An arginine at the start of a short helix is the most distinctive residue of this site on bacterial translation initiation factor IF-3. The starting design, an 89-residue minibinder, surrounds it with acidic side chains, while its second and fourth helices lie against nearby hydrophobic residues. All structures and outcomes described here come from calculation, not from measurement.

Target sequence: MRRGRGQDRERDARTNKRIRAREVMVIESNGEKVGVMPIEIALKRAQDQGLDLVEVAPNANPPVCKILDYGKYKYQQKKKKSEARKHQVRHDLKEVKLRPKTDEHDYDFKLKHVRRFLESGDKVKVTVMFRGREIIHKDIAIDRLREIAKNVEDIAKVEVQPRMEARTMHMILAPDAAKLAKRKKEEEKRAEESARHTEEAQGANTGGEAHSSNAPSVDVPGAQS

Starting design: GATEEERRRWQRLLEIERRLLEIYKETGDEEILERIWDIILDLMPDVEKMSAEELEQYIELYMEAYRASGDKDFLTIVRMLRRELRKKQ

Predicted structure:
């Protein structure tokens, strides 16, 4: 079943019998290209190995499929996306829209979205839309945009200051990689401290008499490591 | 800087709003004022590029709109235009 583009942007890859192409390029689990073959032969090849046939490049001609463990593939794909996001300069531009006189609840909701997009590495265009007489609230709108910028200054910078364009006013916020990296390090440090306190509370390390032959009894890194 | 095309557009819109205001004075039709407000919204991005003379013409128009309608929202627009005019001095 296929969903519209606006509903689901990150669909699971087609696998096994859900692959619709009649011929596919097959890659073994070790990365070796086997070649183009009919789908029935590719399916049997995966089945004989106790693995899945996964359509990893559906837009290629012929589509590219890889023989692999699908559960492991999904886990590794999720991990790759996380790591690529850390090392990649993200230039996606998200848009958050406001009215000139947004109530406090809607403002807080929109601000959370702005913060979340910036934390994900996206630029954010914050747009205030005016209709007719609402233009009298232009100065209030400027103050709202500056308030948002101040709220996210710990993770972002203002790339484009508030300005009118046609019937809207907008500002562009860019994530600040250095500030985001600093925030991530602080989160990792707290996680390590919390884990250490949990282990100390359990007393798991106090019996330190189980040693390997090459280490003194003091400060052996984990008996199992 | 403003282009000649932009300055001609601003002059044309000024004429349109003057005519709309005259119709409002004769009819009391509040929809005419809403047309003026749509034009104000369309002009707002350009206000910082207007010359002092252009700003003064629009200020005079919106003061007249205030006097004719009693609508204090026009005074808010006049204040915005006067702020831009001060930047030109």
């Amino acid at each position: 079943m296929r969903r519209g583009r606006g509903q689901d942007r990150e669909r699971d890859a087609r696998t096994n019998k859900r692959i619709r192409a009649r011929e596919v390029m097959v890659i073994e689990s070790n990365g070796e290209k086997v070649g183009v073959m009919p789908i029935e032969i590719a399916l049997k090849r995966a089945q004989d190995q106790g693995l899945d046939l996964v359509e990893v490049a559906p837009n290629a001609n012929p589509p590219v499929c890889k023989i692999l463990d699908y559960g492991k593939y999904k886990y590794q794909q999720k991990k790759k996306k996380s790591e690529a996001r850390k090392h990649q300069v993200r230039h996606d531009l998200k848009e958050v829209k406001l009215r000139p006189k947004t109530d406090e609840h809607d403002y807080d909701f929109k601000l959370k979205h702005v913060r979340r997009f910036l934390e994900s590495g996206d630029k954010v265009k914050v747009t205030v839309m005016f209709r007719g007489r609402e233009i009298i609230h232009k100065d209030i709108a400027i103050d709202r945009l500056r308030e948002i910028a101040k709220n996210v200054e710990d993770i972002a910078k203002v790339e484009v200051q508030p300005r009118m364009e046609a019937r809207t006013m907008h500002m562009i916020l860019a994530p600040d990689a250095a500030k985001l990296a600093k925030r991530k390090k602080e989160e990792e440090k707290r996680a390590e401290e919390s884990a250490r306190h949990t282990e100390e509370a359990q007393g798991a390390n106090t019996g330190g008499e189980a040693h390997s032959s090459n280490a003194p009894s003091v400060d052996v890194p984990g008996a199992q490591s | 800087g403003a282009t000649e095309e932009e300055r001609r557009r601003w002059q044309r819109l000024l004429e349109i709003e003057r005519r709309l205001l005259e119709i409002y004075k004769e009819t009391g039709d509040e929809e005419i004022l809403e047309r003026i407000w749509d034009i104000i919204l369309d002009l707002m991005p350009d206000v910082e590029k207007m010359s002092a003379e252009e700003l003064e013409q629009y200020i005079e128009l919106y003061m007249e709109a205030y006097r004719a309608s009693g609508d204090k929202d026009f005074l808010t627009i006049v204040r915005m235009l006067r702020r831009e005019l001060r930047k030109k001095q």

On the target, this arginine is Arg133, followed by the helical residues Ile135, Ile136, Lys138 and Asp139. Loop residues Phe130 to Gly132 and a stretch of strand and loop from Met164 to Arg167 complete the site. Each variant is made from, and compared with, the working design, meaning the best one so far.

## Variant 1: T76V

Thr76, on binder helix 4, rests against the target's Ile136. With T76V, computed binding goes up, and the variant becomes the working design. Valine keeps the contact and nearly the same shape, but has a methyl in place of the hydroxyl, which probably suits the nonpolar isoleucine better.

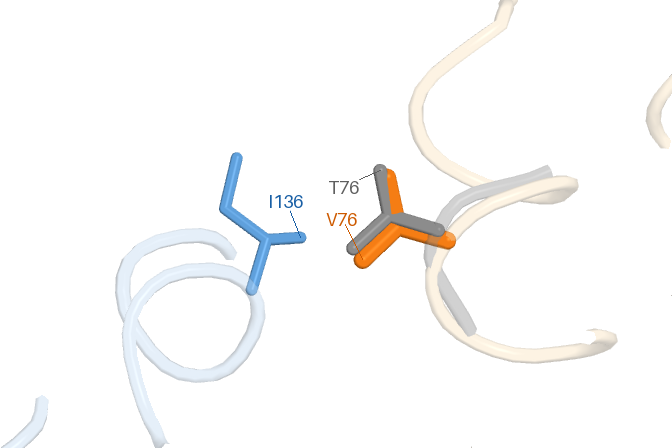
T76V beside Ile136, with the old side chain in gray, the new one in orange and the target in blue. The close-ups each come from a single predicted structure, whose polar contacts are dashed; the text follows the consensus of the predictions, so the two can differ.

## Variant 2: L41Q

L41Q replaces a helix 2 leucine that nestles among the target's Phe130, Arg131, Ile135 and Arg167. Predicted affinity is far lower, and no reliable bound structure emerges. A polar amide is probably costly to bury against phenylalanine and isoleucine.

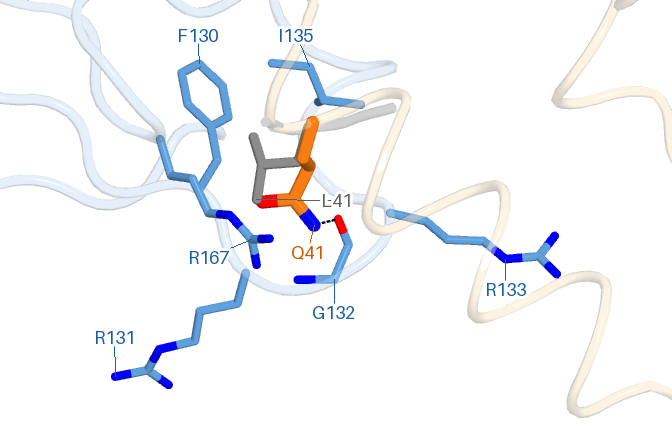
L41Q among target residues Phe130, Arg131, Ile135 and Arg167.

## Variant 3: L41V and R83I

L41V shortens the same leucine, while R83I removes a salt bridge from helix 4 to the target's Asp139. The calculation strongly disfavors the pair and cannot place the binder with confidence. Reduced hydrophobic reach, the missing charge pair or both could be responsible.

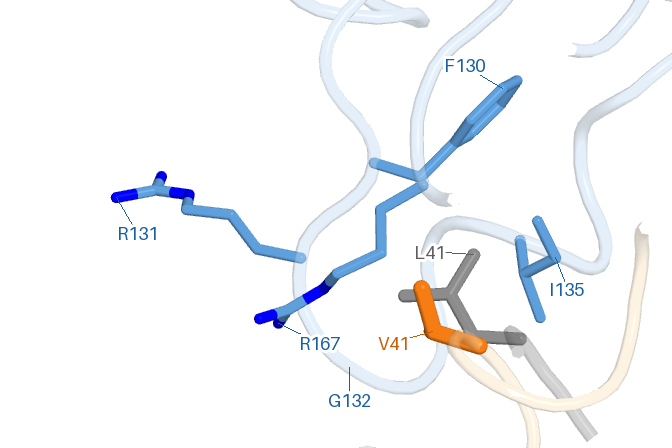
L41V with target residues Phe130, Arg131, Ile135 and Arg167.

## Variant 4: D73Q and M80F

D73Q and M80F both alter helix 4. Asp73 forms a salt bridge with the target's Arg133 and touches Ile136, while Met80 lies against Ile136 and Lys138. Together the substitutions are predicted to stabilize the complex, and both are carried forward.

Gln73 hydrogen-bonds to Arg133 and still touches Ile136, and Phe80 keeps the methionine's partners. The binder's Arg83 also comes close to the similarly charged Lys138. The broad, rigid ring may pack well enough to offset less favorable electrostatics, although neither substitution is tested alone.

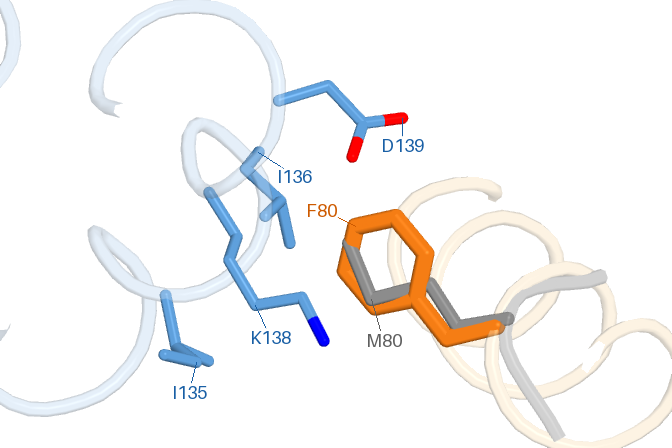
M80F near target residues Ile135, Ile136, Lys138 and Asp139.

## Variant 5: A2P and W37F

A2P changes a loop residue with no lasting target contact, and W37F shrinks a helix 2 tryptophan that covers the target's Arg133, Ile135 and Ile136. Computed binding goes down sharply, leaving no trustworthy model of the complex. The smaller ring or an indirect effect of proline might contribute, but the contacts cannot settle this.

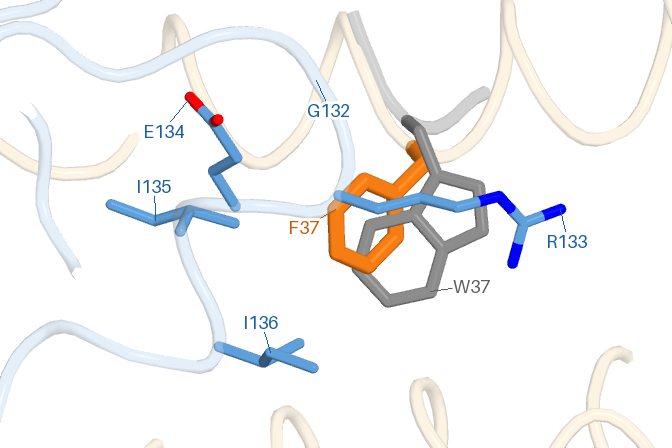
W37F laid onto the earlier design's pose, near target residues Arg133, Ile135 and Ile136.

## Variant 6: E6D, W37F, Q73D and K88Q

Here W37F replaces the same tryptophan, alongside Q73D, which changes the glutamine hydrogen-bonded to the target's Arg133. E6D on helix 1 and K88Q on helix 4 affect residues without persistent target contacts. Predicted affinity is higher, and all four substitutions enter the working design.

Asp73 regains its salt bridge to Arg133 and still touches Ile136. Phe37 leans on Arg133 alone, and Asp6 and Gln88 remain out of steady contact. The restored charge pair is a plausible but unproven source of the gain. Evidently Phe37 is acceptable in some sequence backgrounds.

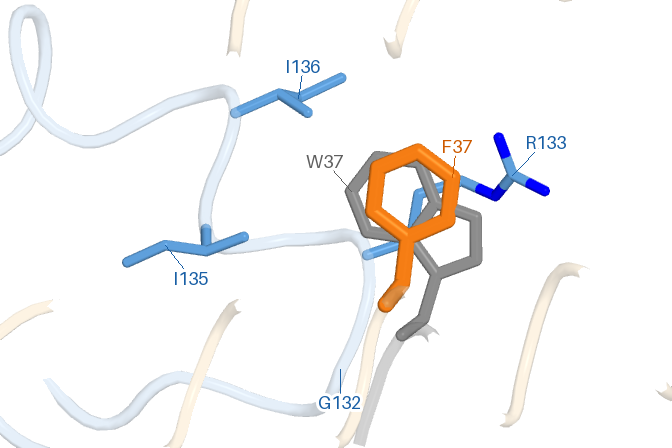
W37F with target residues Gly132, Arg133, Ile135 and Ile136.

## Variant 7: F37I and D38P

F37I removes the ring lying on the target's Arg133. D38P replaces the next residue, which in the working design holds the target's Arg167 through a salt bridge and a backbone hydrogen bond. The pair is predicted to destabilize the complex severely, and the binder's placement becomes uncertain. Proline cannot supply the charge and may distort helix 2, while isoleucine offers no flat face to arginine.

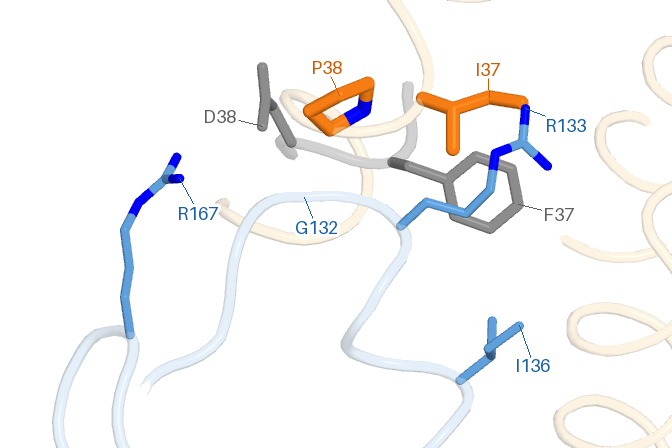
D38P and F37I superimposed on the earlier pose, with target residues Arg133, Ile136 and Arg167.

## Variant 8: L33W, F37L, P45W and D71I

L33W, F37L and D71I all act near the target's Arg133, which Leu33 grazes, Phe37 lies against and the loop residue Asp71 pairs with by charge. P45W enlarges a helix 2 proline seated on the target's Met164 and Ala166. This variant is heavily disfavored by the calculation, with no dependable bound arrangement. Crowding by the tryptophans and loss of the salt bridge are both plausible causes.

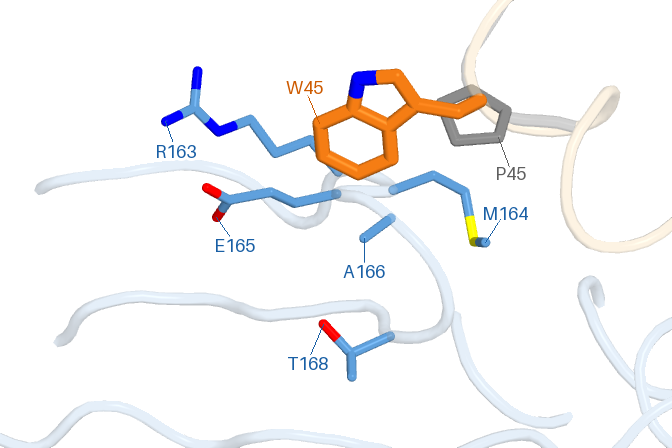
P45W placed on the earlier pose, beside target residues Met164, Glu165 and Ala166.

## Variant 9: F37E and R83Y

F37E puts an acid in place of the ring against the target's Arg133, and R83Y replaces the arginine that pairs with the target's Asp139 near Lys138. Computed binding falls steeply, and no new contacts can be assigned. Any attraction between glutamate and Arg133, or relief of repulsion from Lys138, apparently fails to repay the lost packing and salt bridge.

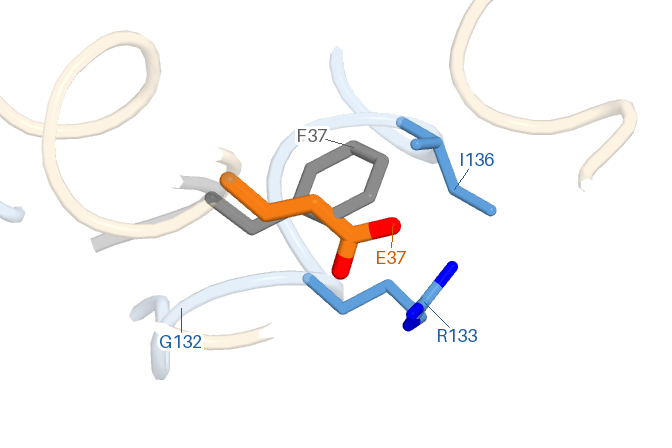
F37E overlaid on the earlier pose, with target residues Gly132, Arg133 and Ile136.

## Variant 10: F37I and V76I

F37I and V76I install isoleucines where phenylalanine meets the target's Arg133 and valine meets Ile136. Predicted affinity is much lower, without a well-defined complex. Both positions remain hydrophobic, which suggests a problem of shape at one or both.

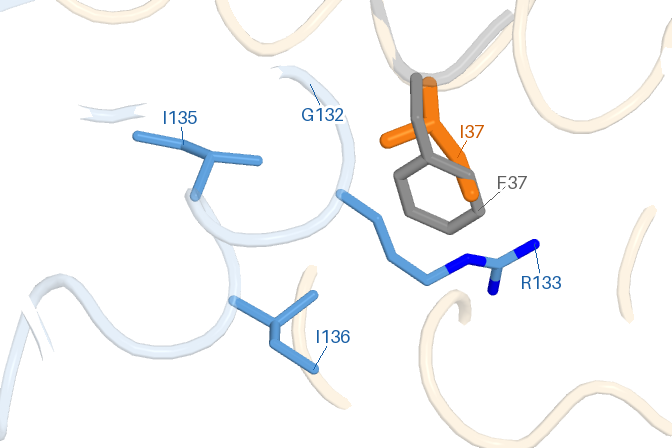
F37I near target residues Arg133, Ile135 and Ile136.

## Variant 11: F37N, L41W, D42Q and I77Y

F37N takes the ring away from the target's Arg133, and L41W enlarges the leucine set against Phe130, Arg131, Gly132, Ile135 and Arg167. D42Q neutralizes a salt-bridge partner of Arg167, while I77Y changes a helix 4 residue that only brushes Ile135 and Ile136. The calculation strongly disfavors the combination and finds no convincing binding mode. Added bulk and weaker interactions with both arginines may each play a part.

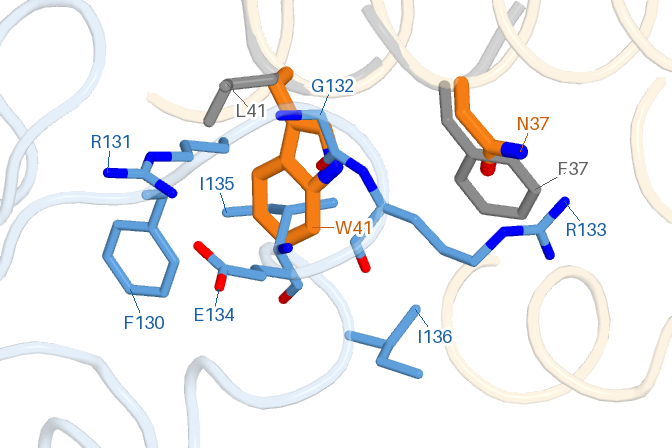
L41W and F37N laid onto the earlier pose, with target residues Phe130 through Ile136.

## Variant 12: F37W and F80H

F37W returns tryptophan to the position facing the target's Arg133, and F80H changes the ring against Ile136 and Lys138. A large destabilization is predicted, and the resulting geometry is unreliable. Because earlier working designs accommodate Trp37, suspicion falls on the smaller, more polar histidine, though its effect is not isolated.

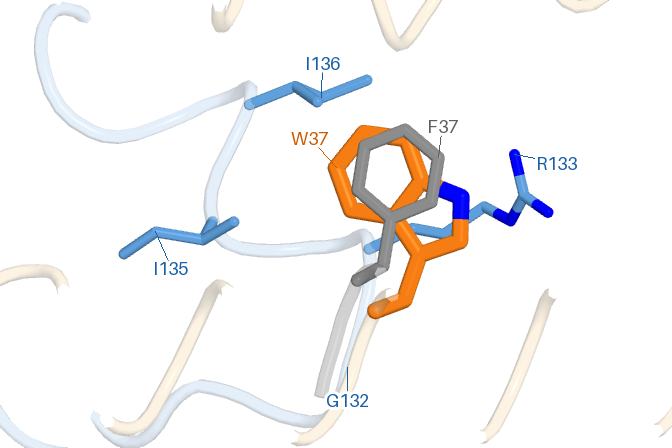
F37W beside target residues Arg133, Ile135 and Ile136.

## Variant 13: L41E

L41E introduces a charge where leucine contacts the target's Phe130 to Gly132, Ile135 and Arg167. Computed binding goes far down, with no credible docked structure. Despite the nearby arginines, the position seems to need nonpolar packing, as the glutamine variant also suggests.

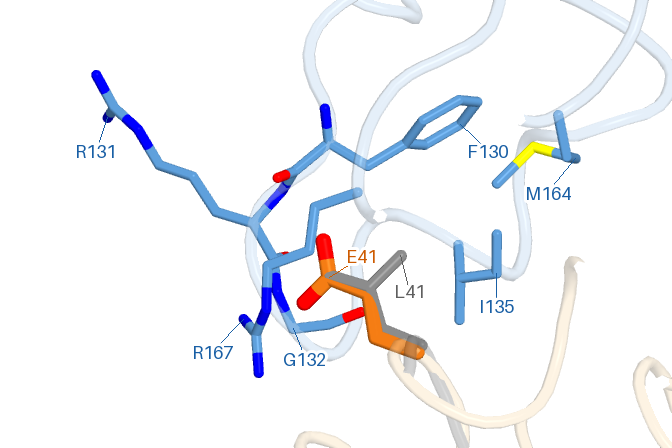
L41E superimposed on the earlier pose, among target residues Phe130, Arg131, Ile135 and Arg167.

## Variant 14: V76I

V76I adds one carbon to the valine touching the target's Ile136. Predicted affinity is far lower, and the binder has no secure placement. With threonine tolerated and valine preferred, space here appears tightly limited. This substitution alone could account for the outcome of variant 10, which therefore says little about F37I.

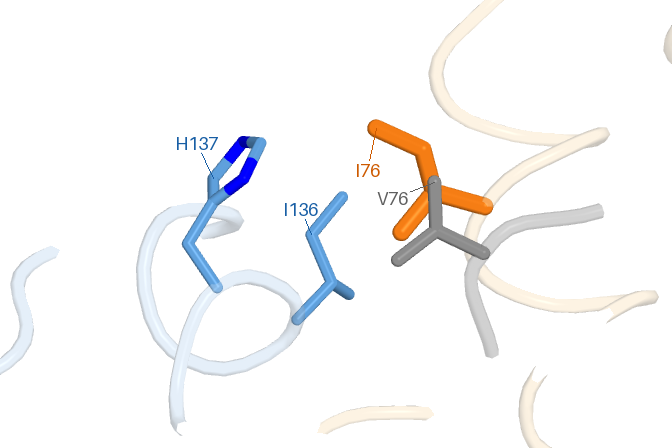
V76I next to target residues Ile136 and His137.

## Variant 15: L33Q

L33Q changes a helix 2 leucine that has only glancing contact with the target's Arg133. The substitution is predicted to destabilize the complex greatly, and no clear interface is obtained. So slight a contact does not explain the result, although the leucine may support the binder's own fold.

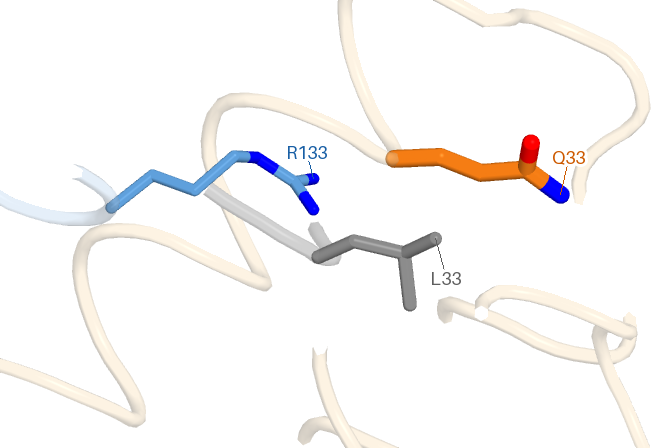
L33Q placed on the earlier pose, near the target's Arg133.

## Variant 16: L41F

L41F puts an aromatic ring where leucine fits against the target's Phe130, Arg131, Gly132, Ile135 and Arg167. Computed binding goes down by a wide margin. Phe41 still reaches Phe130, Ile135 and Arg167, but no longer Arg131 or Gly132. Further along the binder, Asp42 loses its salt bridge to Arg167, Met44 its contact with Met164, and Pro45 its contact with Ala166. The larger ring probably keeps helix 2 from seating closely, so hydrophobicity alone seems insufficient.

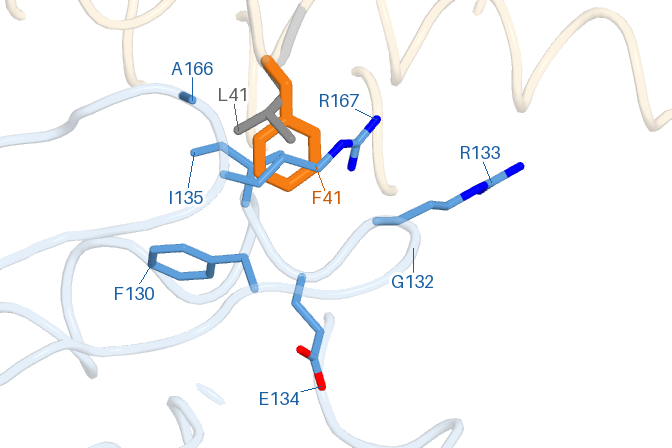
L41F with the old binder laid onto the new pose, near target residues Phe130, Ile135, Ala166 and Arg167.

## Variant 17: D38F and F80R

D38F removes an acid paired with the target's Arg167, and F80R replaces the ring resting on Ile136 and Lys138. The pair is strongly disfavored by the calculation, which leaves the bound structure unresolved. Likely contributors are the lost salt bridge and a new positive charge beside Lys138.

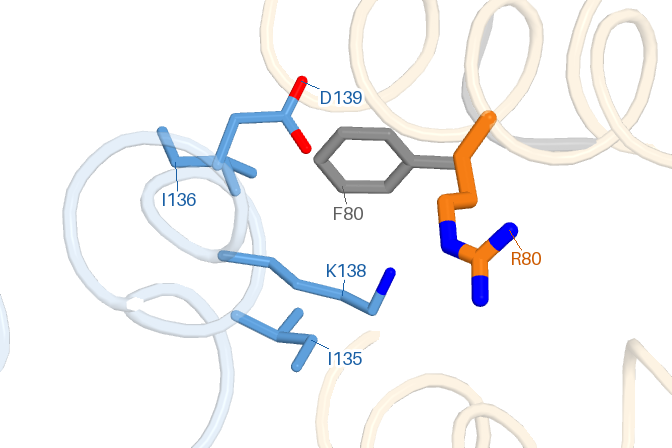
F80R overlaid on the earlier pose, with target residues Ile136, Lys138 and Asp139.

## Variant 18: D38H, P45T, D71Q and D73Y

D38H removes a salt bridge to the target's Arg167, while D71Q and D73Y remove salt bridges to Arg133, the latter also altering a contact with Ile136. P45T replaces the proline against Met164 and Ala166. Predicted affinity is much lower, and the model is too uncertain to show contacts. Withdrawing so much negative charge from a basic surface is a likely cause, though the substitutions cannot be separated.

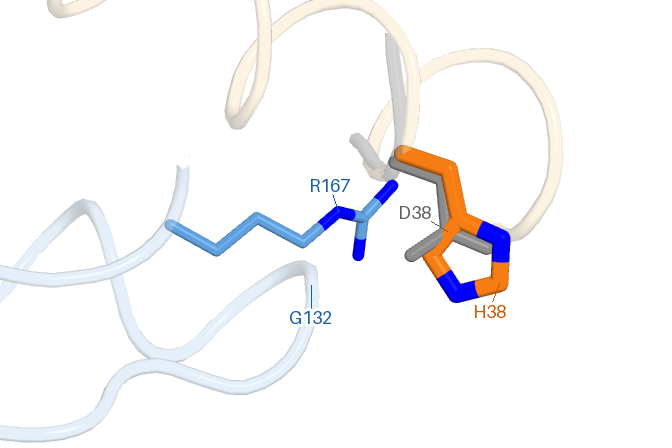
D38H laid onto the earlier pose, beside target residues Gly132 and Arg167.

## The final design and what the site favors

The best design overall is variant 6, whose predicted affinity is far higher than that of the start and whose interface is modelled with confidence. It carries E6D, W37F, T76V, M80F and K88Q, with position 73 back at its original aspartate.

Final design: GATEEDRRRWQRLLEIERRLLEIYKETGDEEILERIFDIILDLMPDVEKMSAEELEQYIELYMEAYRASGDKDFLVIVRFLRRELRKQQ

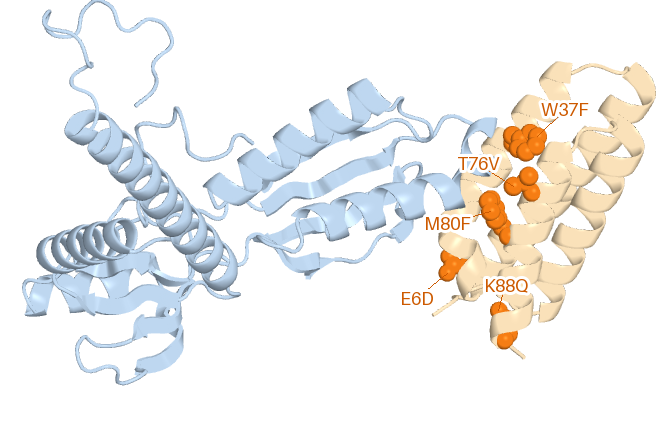
The whole final complex, with the target in pale blue, the binder in pale orange and the side chains that differ from the start as orange spheres.

The predictions favor a closely fitted hydrophobic center. On binder helix 2, position 41 calls for leucine against the target's Phe130 to Gly132, Ile135 and Arg167, since glutamine, glutamate and phenylalanine are each strongly disfavored alone. Met44 and Pro45 extend this packing toward the target's Met164 and Ala166. On helix 4, the target's Ile136 is best met by valine at position 76, with apparently no room for isoleucine. Phenylalanine at position 80 and an aromatic ring at position 37 also appear favored, although that evidence comes only from combined substitutions.

Around this center, the predictions favor complementary charges: the binder's Glu34, Asp71 and Asp73 for the target's Arg133, Asp38 and Asp42 for Arg167, and Arg83 for Asp139. None of these pairs is tested in isolation. The calculations argue against stripping away those acids, placing polar or oversized side chains in the hydrophobic center, or treating a residue such as the binder's Leu33 as free to change because it hardly meets the target.